Interviewer: An arginine projects from a helix of the target, where the first and third heavy-chain loops of an antibody Fv meet it. The target is a C4-type zinc ribbon domain-containing protein from a Verrucomicrobiota bacterium, possibly just one domain of it.

The target reads: MRQIMEKLLALQQLQLRSKALSPADEREVSKLREGVPAPVLGHFDRLIARGKKGVAHVRHGVCAECHIRASTGTLGTLAAGTDIQLCGNCGRYLYLPEDEAPFAKKPQEVPVPAPASKPGRRKKEKTVHAG

The starting Fv, numbered sequentially along each chain, reads: VH: QVQLVQSGAEVKKPGASVKVSCKASGYTFTEYLISWVRQAPGQGLEWMGVILAGVAPQYAQKLQGRVTMTTDTSTSTAYMELRSLRSDDTAVYYCARKSSNVLDVWGQGTTVTVSS VL: DIQMTQSPSSLSASVGDRVTITCRASEDIGDDLSWYQQKPGKAPKLLIYAADKLQTGVPSRFSGSGSGTDFTLTISSLQPEDFATYYCQQEGARGTFGQGTKLEIK

Folding the sequences together gives this model.
């Protein structure tokens, strides 16, 4: 998910310029757009068309564009990188830089599970769950 | 030409679930947000949540855990499911197209009555 | 969440009157505010977006103003079809509504 937001940030920088894009910039725009799902681009493009940024950085738990605090749930999802999130106030896509994660302490541990041995702990059955 | 058509009225008992559909036509469904809004009898408008295809939905805090919003892009249809219904969930439920965070097209509404 | 407070909660007016409805946001929302009209038994209808932009097909007697926290909807000369309930909404992903203002015939 972080990569999609980084592509939108790059698009935003190119598309909010007041100058016409060079042919090289136009090729870059086309390439970046190929890497973003069409539904995500649709909302982004409409924000850009209103003259607004489509992506906002999160700084100190706050949307840097509208200055409203993101919810703890939103921040947790952004830090985990599991889903795309919108600002609850301004509706911009949220980008959480790695140095702004809720746990912005330097993780000294990289607890890669020990690859040495496979414990024989297996679940005997599969749970069939709709949820 | 842009249109949102909702499923018909429902009568439910407390503890049941309801799933309201919202079929879109006249525009590219996957490129716009759908917001769900409800209105209890004689009351104002209450935002319930918002969904975009391929993006995690956002829900009103008071409904978190009871509501699920989904889309079916093959039929251009959005769905809202509310579980563990209570009598105070009696309302008209609207879907609306959100464009640049503005609700520019509304469905006709779906009346959900929860009575014991 | 941002709270939207409308005033008055209701008012009575005559055809031809100038009517003003206010909406206050609990935090600065810039120009991110829309106004909706709702008639009994009908879905809401967008009137004004971005605080002061008139939606296509809405009569020019409707206008919006304000920025930051204080916003106003004005009807310059009230018509019989304008008796309805009016809602402001913060233009955001969560998009909270004001409690509504019921405009009745005097």
């Amino acid at each position: 998910m972080r990569q999609i937001m980084e592509k939108l940030l790059a698009l935003q920088q190119l598309q909010l310029r007041s100058k016409a894009l060079s042919p090289a910039d136009e090729r870059e725009v086309s390439k970046l757009r190929e890497g973003v799902p069409a539904p995500v681009l649709g909302h982004f493009d409409r924000l850009i068309a209103r003259g607004k940024k489509g992506v906002a950085h999160v700084r100190h738990g706050v949307c840097a564009e509208c200055h409203i605090r993101a919810s703890t749930g939103t921040l947790g999802t952004l830090a985990a990188g599991t889903d795309i999130q919108l600002c609850g106030n301004c509706g911009r896509y949220l980008y959480l830089p790695e140095d702004e994660a809720p746990f912005a302490k330097k993780p000294q541990e990289v607890p890669v599970p020990a690859p040495a041995s496979k414990p024989g702990r297996r679940k005997k059955e599969k749970t069939v769950h709709a949820g | 030409q842009v249109q949102l058509v909702q499923s018909g009225a429902e009568v439910k008992k407390p503890g049941a679930s309801v799933k309201v559909s919202c079929k879109a036509s006249g525009y590219t469904f996957t490129e716009y947000l759908i917001s769900w809004v409800r209105q209890a009898p004689g009351q104002g408008l209450e935002w319930m949540g918002v969904i975009l295809a391929g993006v995690a939905p956002q829900y009103a805090q008071k409904l978190q855990g009871r509501v699920t919003m989904t889309t079916d892009t093959s039929t251009s249809t959005a769905y809202m499911e509310l579980r563990s219904l209570r009598s105070d969930d009696t309302a008209v439920y609207y879907c609306a197209r959100k464009s640049s965070n503005v609700l520019d097209v509304w469905g006709q509404g779906t009346t959900v009555t929860v009575s014991s | 969440d941002i709270q939207m407070t409308q005033s008055p909660s209701s008012l009575s007016a005559s055809v031809g009157d100038r009517v003003t409805i206010t909406c206050r946001a609990s935090e600065d929302i810039g120009d991110d505010l829309s106004w909706y009209q709702q008639k009994p038994g009908k879905a809401p209808k967008l009137l004004i977006y971005a605080a002061d932009k008139l939606q296509t097909g809405v009569p020019s007697r409707f206008s919006g103003s304000g920025s930051g926290t204080d916003f106003t909807l004005t009807i310059s000369s009230l018509q019989p079809e304008d008796f309805a309930t009016y809602y402001c909404q913060q233009e955001g992903a969560r998009g909270t509504f004001g409690q509504g203002t019921k405009l009745e015939i005097k």

What kind of evidence is there?

Designer: Every structure and every effect on binding is computed, not measured. That arginine is target Arg46. Each mutant is compared with the parent, meaning the best design so far.

Interviewer: Heavy Tyr32 rests against that arginine. Is Tyr32→Gly likely to make the Fv stickier?

Designer: No, predicted binding is about unchanged, so the parent stays. Gly32 makes no steady contact, and heavy Glu31 leaves target Gly42. However, heavy Leu52 reaches target His43 and heavy Ala56 gains a backbone hydrogen bond with target Ile84, which may compensate.

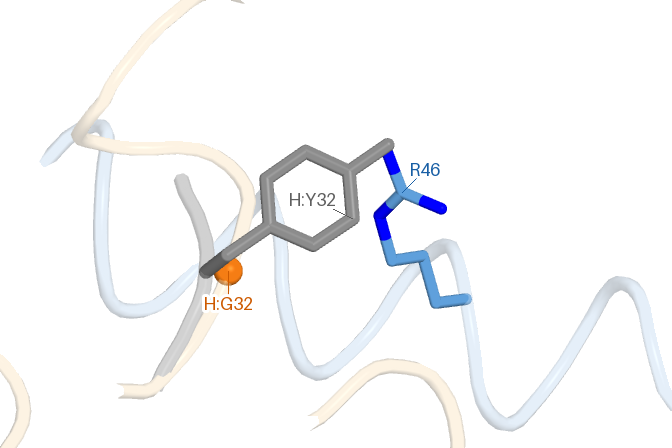
Heavy Tyr32→Gly beside target Arg46, with the old side chain gray, the new one orange and target residues blue. Throughout, dashed lines are the polar contacts of just the one model drawn; a bond that most other predictions lack is treated as absent in the text.

Interviewer: At the same contact, does heavy Tyr32→Phe preserve, improve or reduce binding?

Designer: Predicted binding is reduced, and the parent stays. No reliable pose emerges. Only a hydroxyl is removed, yet losing the whole side chain is tolerated, so the contacts don't explain this.

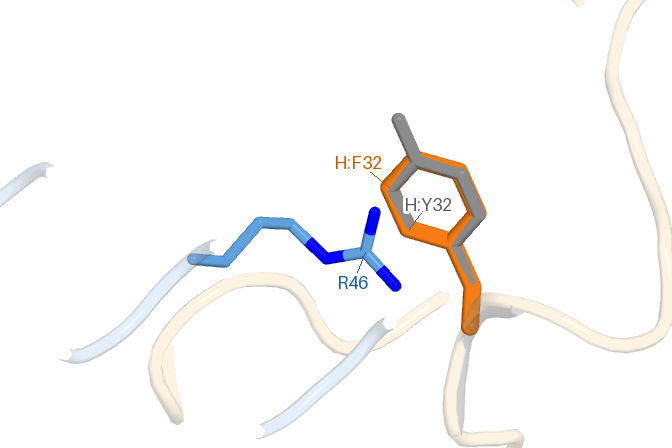
Heavy Tyr32→Phe, overlaid on the parent's pose, near target Arg46.

Interviewer: Heavy Asn101 hydrogen-bonds to the backbone of target Cys90. Is the Asn101→Gly mutant a worse binder?

Designer: Yes, it is predicted to bind far worse and is dropped. Its placement becomes uncertain. Glycine removes the amide and loosens the loop, and either could cost the hold on the target's cysteine-bearing turn.

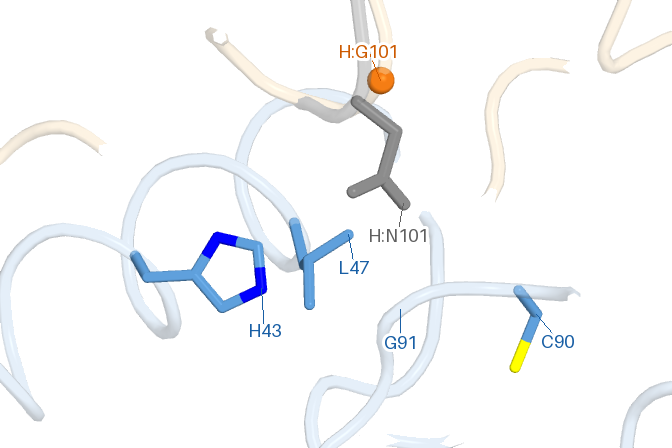
Heavy Asn101→Gly, overlaid on the parent's pose, with target His43, Leu47, Cys90 and Gly91.

Interviewer: Heavy Thr30 leans on target Pro39. Does Thr30→Ser reduce affinity?

Designer: No, predicted affinity increases, and this becomes the parent. Ser30 only grazes Pro39, and heavy Glu31 leaves target Gly42, while heavy Ala56 gains the backbone bond with target Ile84. Losing a methyl may let the loops settle differently.

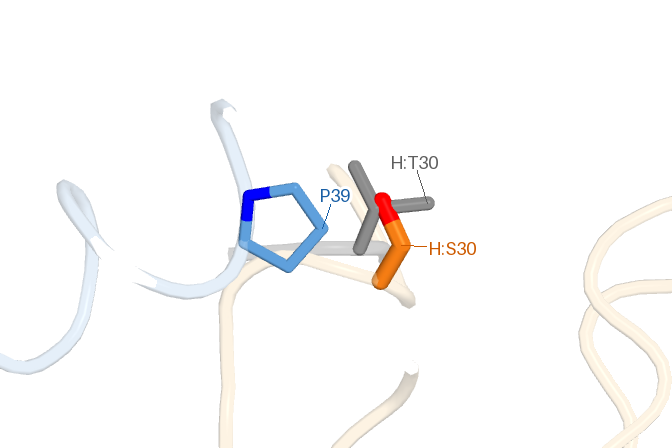
Heavy Thr30→Ser beside target Pro39.

Interviewer: Heavy Ser100 hydrogen-bonds to the backbone of target Arg46, and both touches target Arg50 and bonds to it through its own backbone. Is Ser100→Asn likely to be stickier?

Designer: No, it is predicted to be far less sticky, so serine stays. The model finds no convincing pose. In this parent, the longer side chain may fit poorly against the helix.

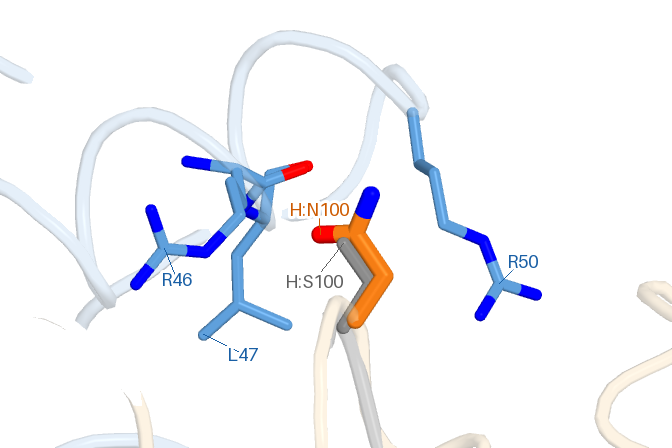
Heavy Ser100→Asn, overlaid on the parent's pose, with target Arg46, Leu47 and Arg50.

Interviewer: One mutant pairs heavy Tyr32→Pro, at the Arg46 contact, with heavy Tyr59→Ile, where there is no steady contact. How does binding respond?

Designer: It is reduced in the prediction, and neither is kept. The pose shifts, Pro32 hardly reaches target Arg46, and heavy Ser100 loses its bond to that residue's backbone. Ile59 makes no steady contact either. Proline may distort the loop, but the two effects can't be separated.

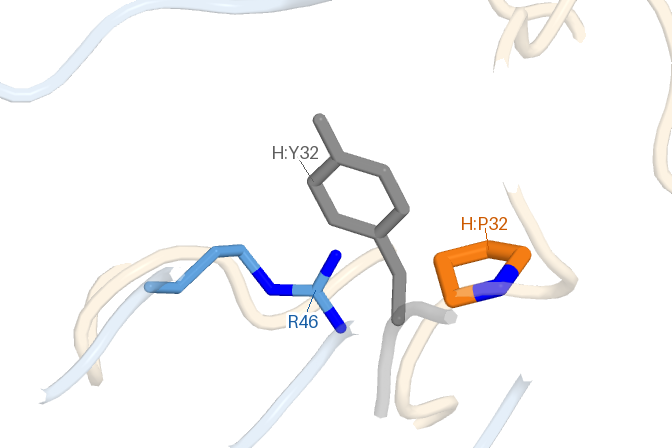
Heavy Tyr32→Pro near target Arg46, with the parent overlaid on the mutant's pose.

Interviewer: Heavy Ser99 just brushes target Arg46. Does Ser99→Gly give a worse binder?

Designer: Yes, modelled binding is worse, and the parent stands. Gly99 brushes Arg46 too, and heavy Ser30 even closes onto target Pro39. The contacts offer no explanation, though extra loop flexibility is a possibility.

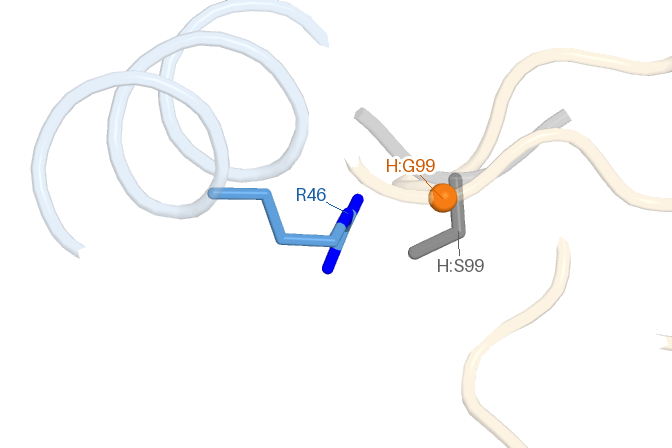
Heavy Ser99→Gly beside target Arg46.

Interviewer: Heavy Val55 sits against target Ile84 and Leu86. Does Val55→Ile lower affinity?

Designer: No, computed affinity seems steady, and valine stays. Ile55 keeps Ile84 but not Leu86, and heavy Ala56 loses its backbone bond with Ile84. This greasy patch apparently accepts either branched residue without rewarding the larger.

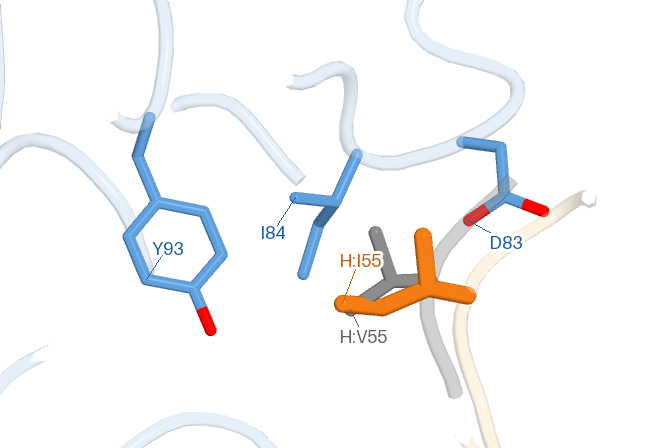
Heavy Val55→Ile with target Asp83, Ile84 and Tyr93, the parent overlaid on the mutant's pose.

Interviewer: Heavy Ala53 touches target Pro39, and heavy Ser100 holds target Arg46 and Arg50. Are Ala53→Leu and Ser100→Asn together likely to be stickier?

Designer: Yes, the pair is predicted to be stickier, and both enter the parent. Leu53 lies against Pro39, while Asn100 lies along both arginines without serine's hydrogen bonds. Asn100 alone fares badly, so Leu53 changes its effect, perhaps by seating more firmly on the proline ring. Without a Leu53-only mutant, it is unclear whether Asn100 helps or is merely tolerated.

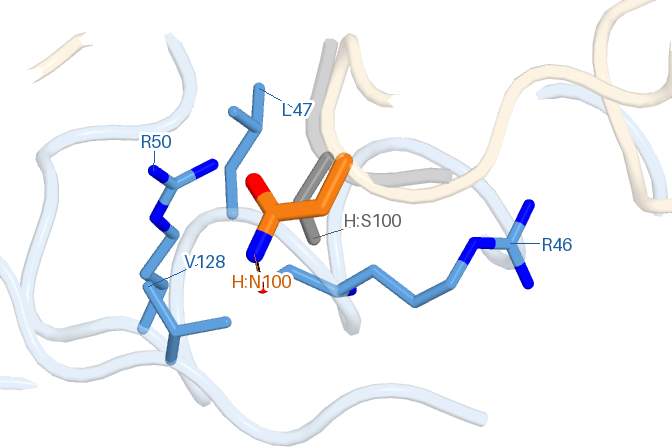
Heavy Ser100→Asn with target Arg46, Leu47, Arg50 and Val128.

Interviewer: Light Ala93 touches target Gly88 and shares a backbone hydrogen bond with target Asn89. Is binding preserved, improved or reduced by Ala93→Leu?

Designer: Improved, by prediction, and it is carried forward. Leu93 keeps those contacts and extends to target Leu86 and Gly91. Glycines leave the turn's surface exposed, so a larger nonpolar side chain can probably cover it while meeting the target's leucine.

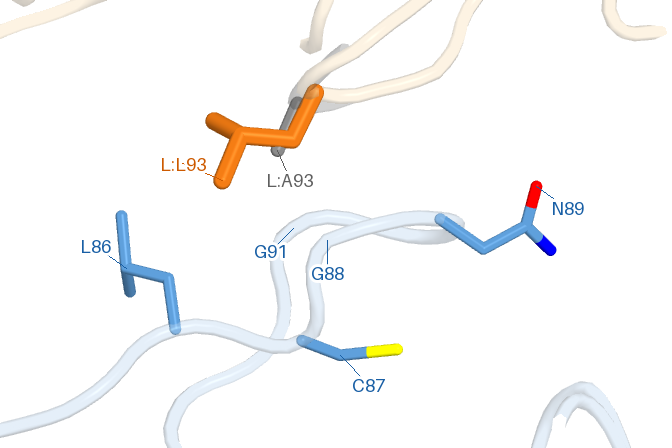
Light Ala93→Leu with target Leu86, Cys87, Gly88, Asn89 and Gly91.

Interviewer: Heavy Leu33 presses on target His43. Is the Fv a worse binder after Leu33→Ser?

Designer: Yes, far worse in the model, so leucine stays. No dependable pose remains. A small polar side chain probably can't replace leucine's nonpolar cover of the histidine ring.

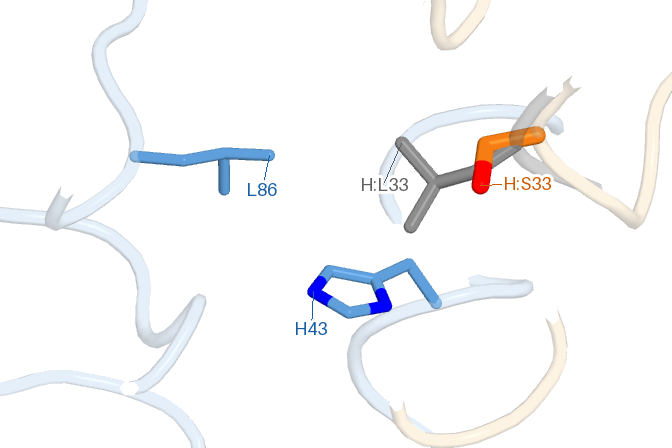
Heavy Leu33→Ser, overlaid on the parent's pose, with target His43 and Leu86.

Interviewer: Take heavy Leu33→Glu at that His43 contact, plus light Asp32→Glu, where aspartate forms a salt bridge with target Lys52. Does affinity fall?

Designer: Yes, predicted affinity falls sharply, and both are discarded. The complex has no well-defined pose. As with serine, a polar residue may not suit heavy position 33, but the longer light-chain acid could also contribute.

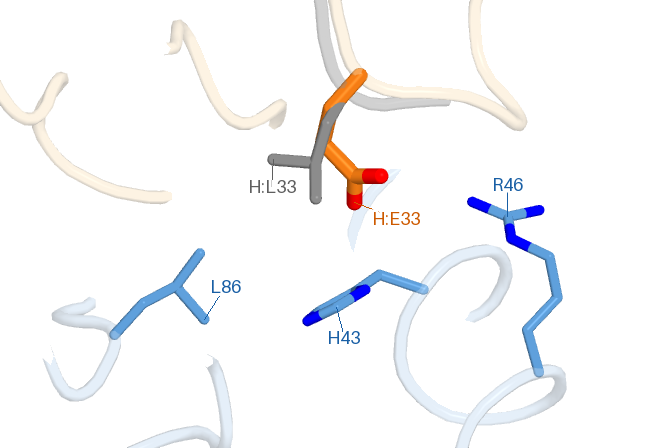
Heavy Leu33→Glu, overlaid on the parent's pose, with target His43, Arg46 and Leu86.

Interviewer: Heavy Ser30 skims target Pro39. Is Ser30→Arg likely to be stickier?

Designer: No, expected binding is about the same, and serine stays. Arg30 rests on Pro39, and heavy Asn100 picks up target Leu47. As threonine also suggests, closer contact with the proline from this position isn't itself an advantage.

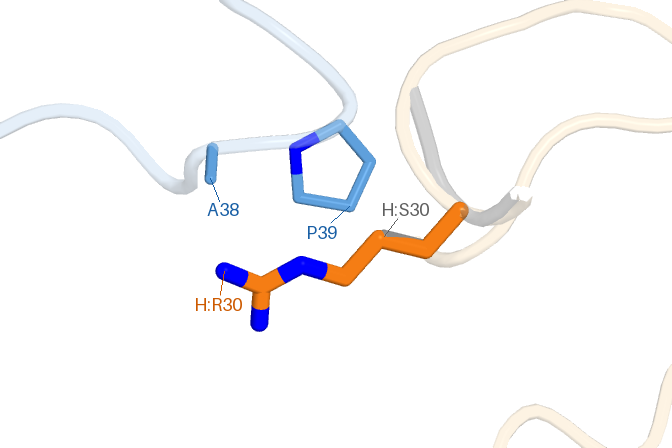
Heavy Ser30→Arg with target Ala38 and Pro39.

Interviewer: Heavy Leu52 lies on target Pro39, and light Leu93 covers target Leu86, Gly88 and Gly91. What do heavy Leu52→Gly and light Leu93→Ala do together?

Designer: Predicted binding is greatly reduced, so both leucines stay. Gly52 has no steady contact, and Ala93 holds only Gly88. Heavy Leu33 moves from target His43 to Leu86, and heavy Ala56 loses target Asp83 and Ile84. Heavy Leu53 reaches His43 and heavy Asn100 gains a backbone bond to target Arg50, evidently not enough. The reversion undoes an earlier gain, so Gly52's share is unknown.

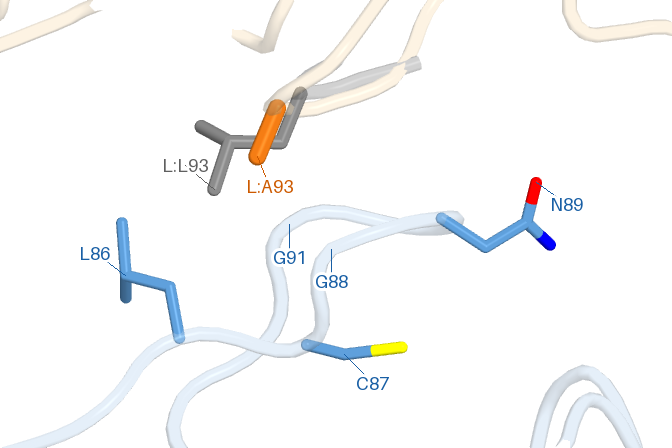
Light Leu93→Ala with target Leu86, Cys87, Gly88, Asn89 and Gly91.

Interviewer: Which design is best overall?

Designer: The one with heavy Thr30→Ser, Ala53→Leu and Ser100→Asn, plus light Ala93→Leu. It is predicted to bind far better than the start, with a confidently modelled interface in which Asn100 also hydrogen-bonds to the backbone of target Arg46.

Its sequence is: VH: QVQLVQSGAEVKKPGASVKVSCKASGYTFSEYLISWVRQAPGQGLEWMGVILLGVAPQYAQKLQGRVTMTTDTSTSTAYMELRSLRSDDTAVYYCARKSNNVLDVWGQGTTVTVSS VL: DIQMTQSPSSLSASVGDRVTITCRASEDIGDDLSWYQQKPGKAPKLLIYAADKLQTGVPSRFSGSGSGTDFTLTISSLQPEDFATYYCQQEGLRGTFGQGTKLEIK

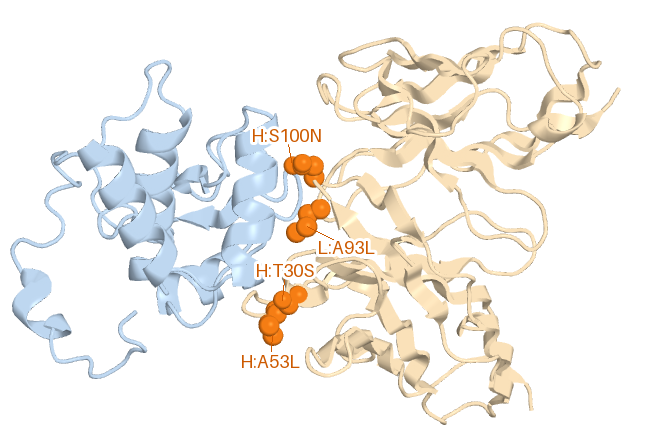
The final complex, target pale blue and binder pale orange, with side chains that differ from the start as orange spheres.

Interviewer: What does this target want from a binder?

Designer: The predictions favor nonpolar cover of both its helix and its cysteine-bearing turn: leucines at heavy 52 and 53 on Pro39, at heavy 33 on His43, and at light 93 over Leu86, Gly88 and Gly91. Valine suffices at heavy 55, beside Ile84.

They also favor heavy Asn101 bonding to the backbone of target Cys90. Light Asp32 pairs with target Lys52, though its value isn't isolated. At target Arg46 and Arg50, heavy Asn100 is favored only alongside Leu53, and serine is enough at heavy 30.

They disfavor polar residues at heavy 33, glycine at heavy 99 or 101, phenylalanine at heavy 32, and stripping the leucines from heavy 52 and light 93 together.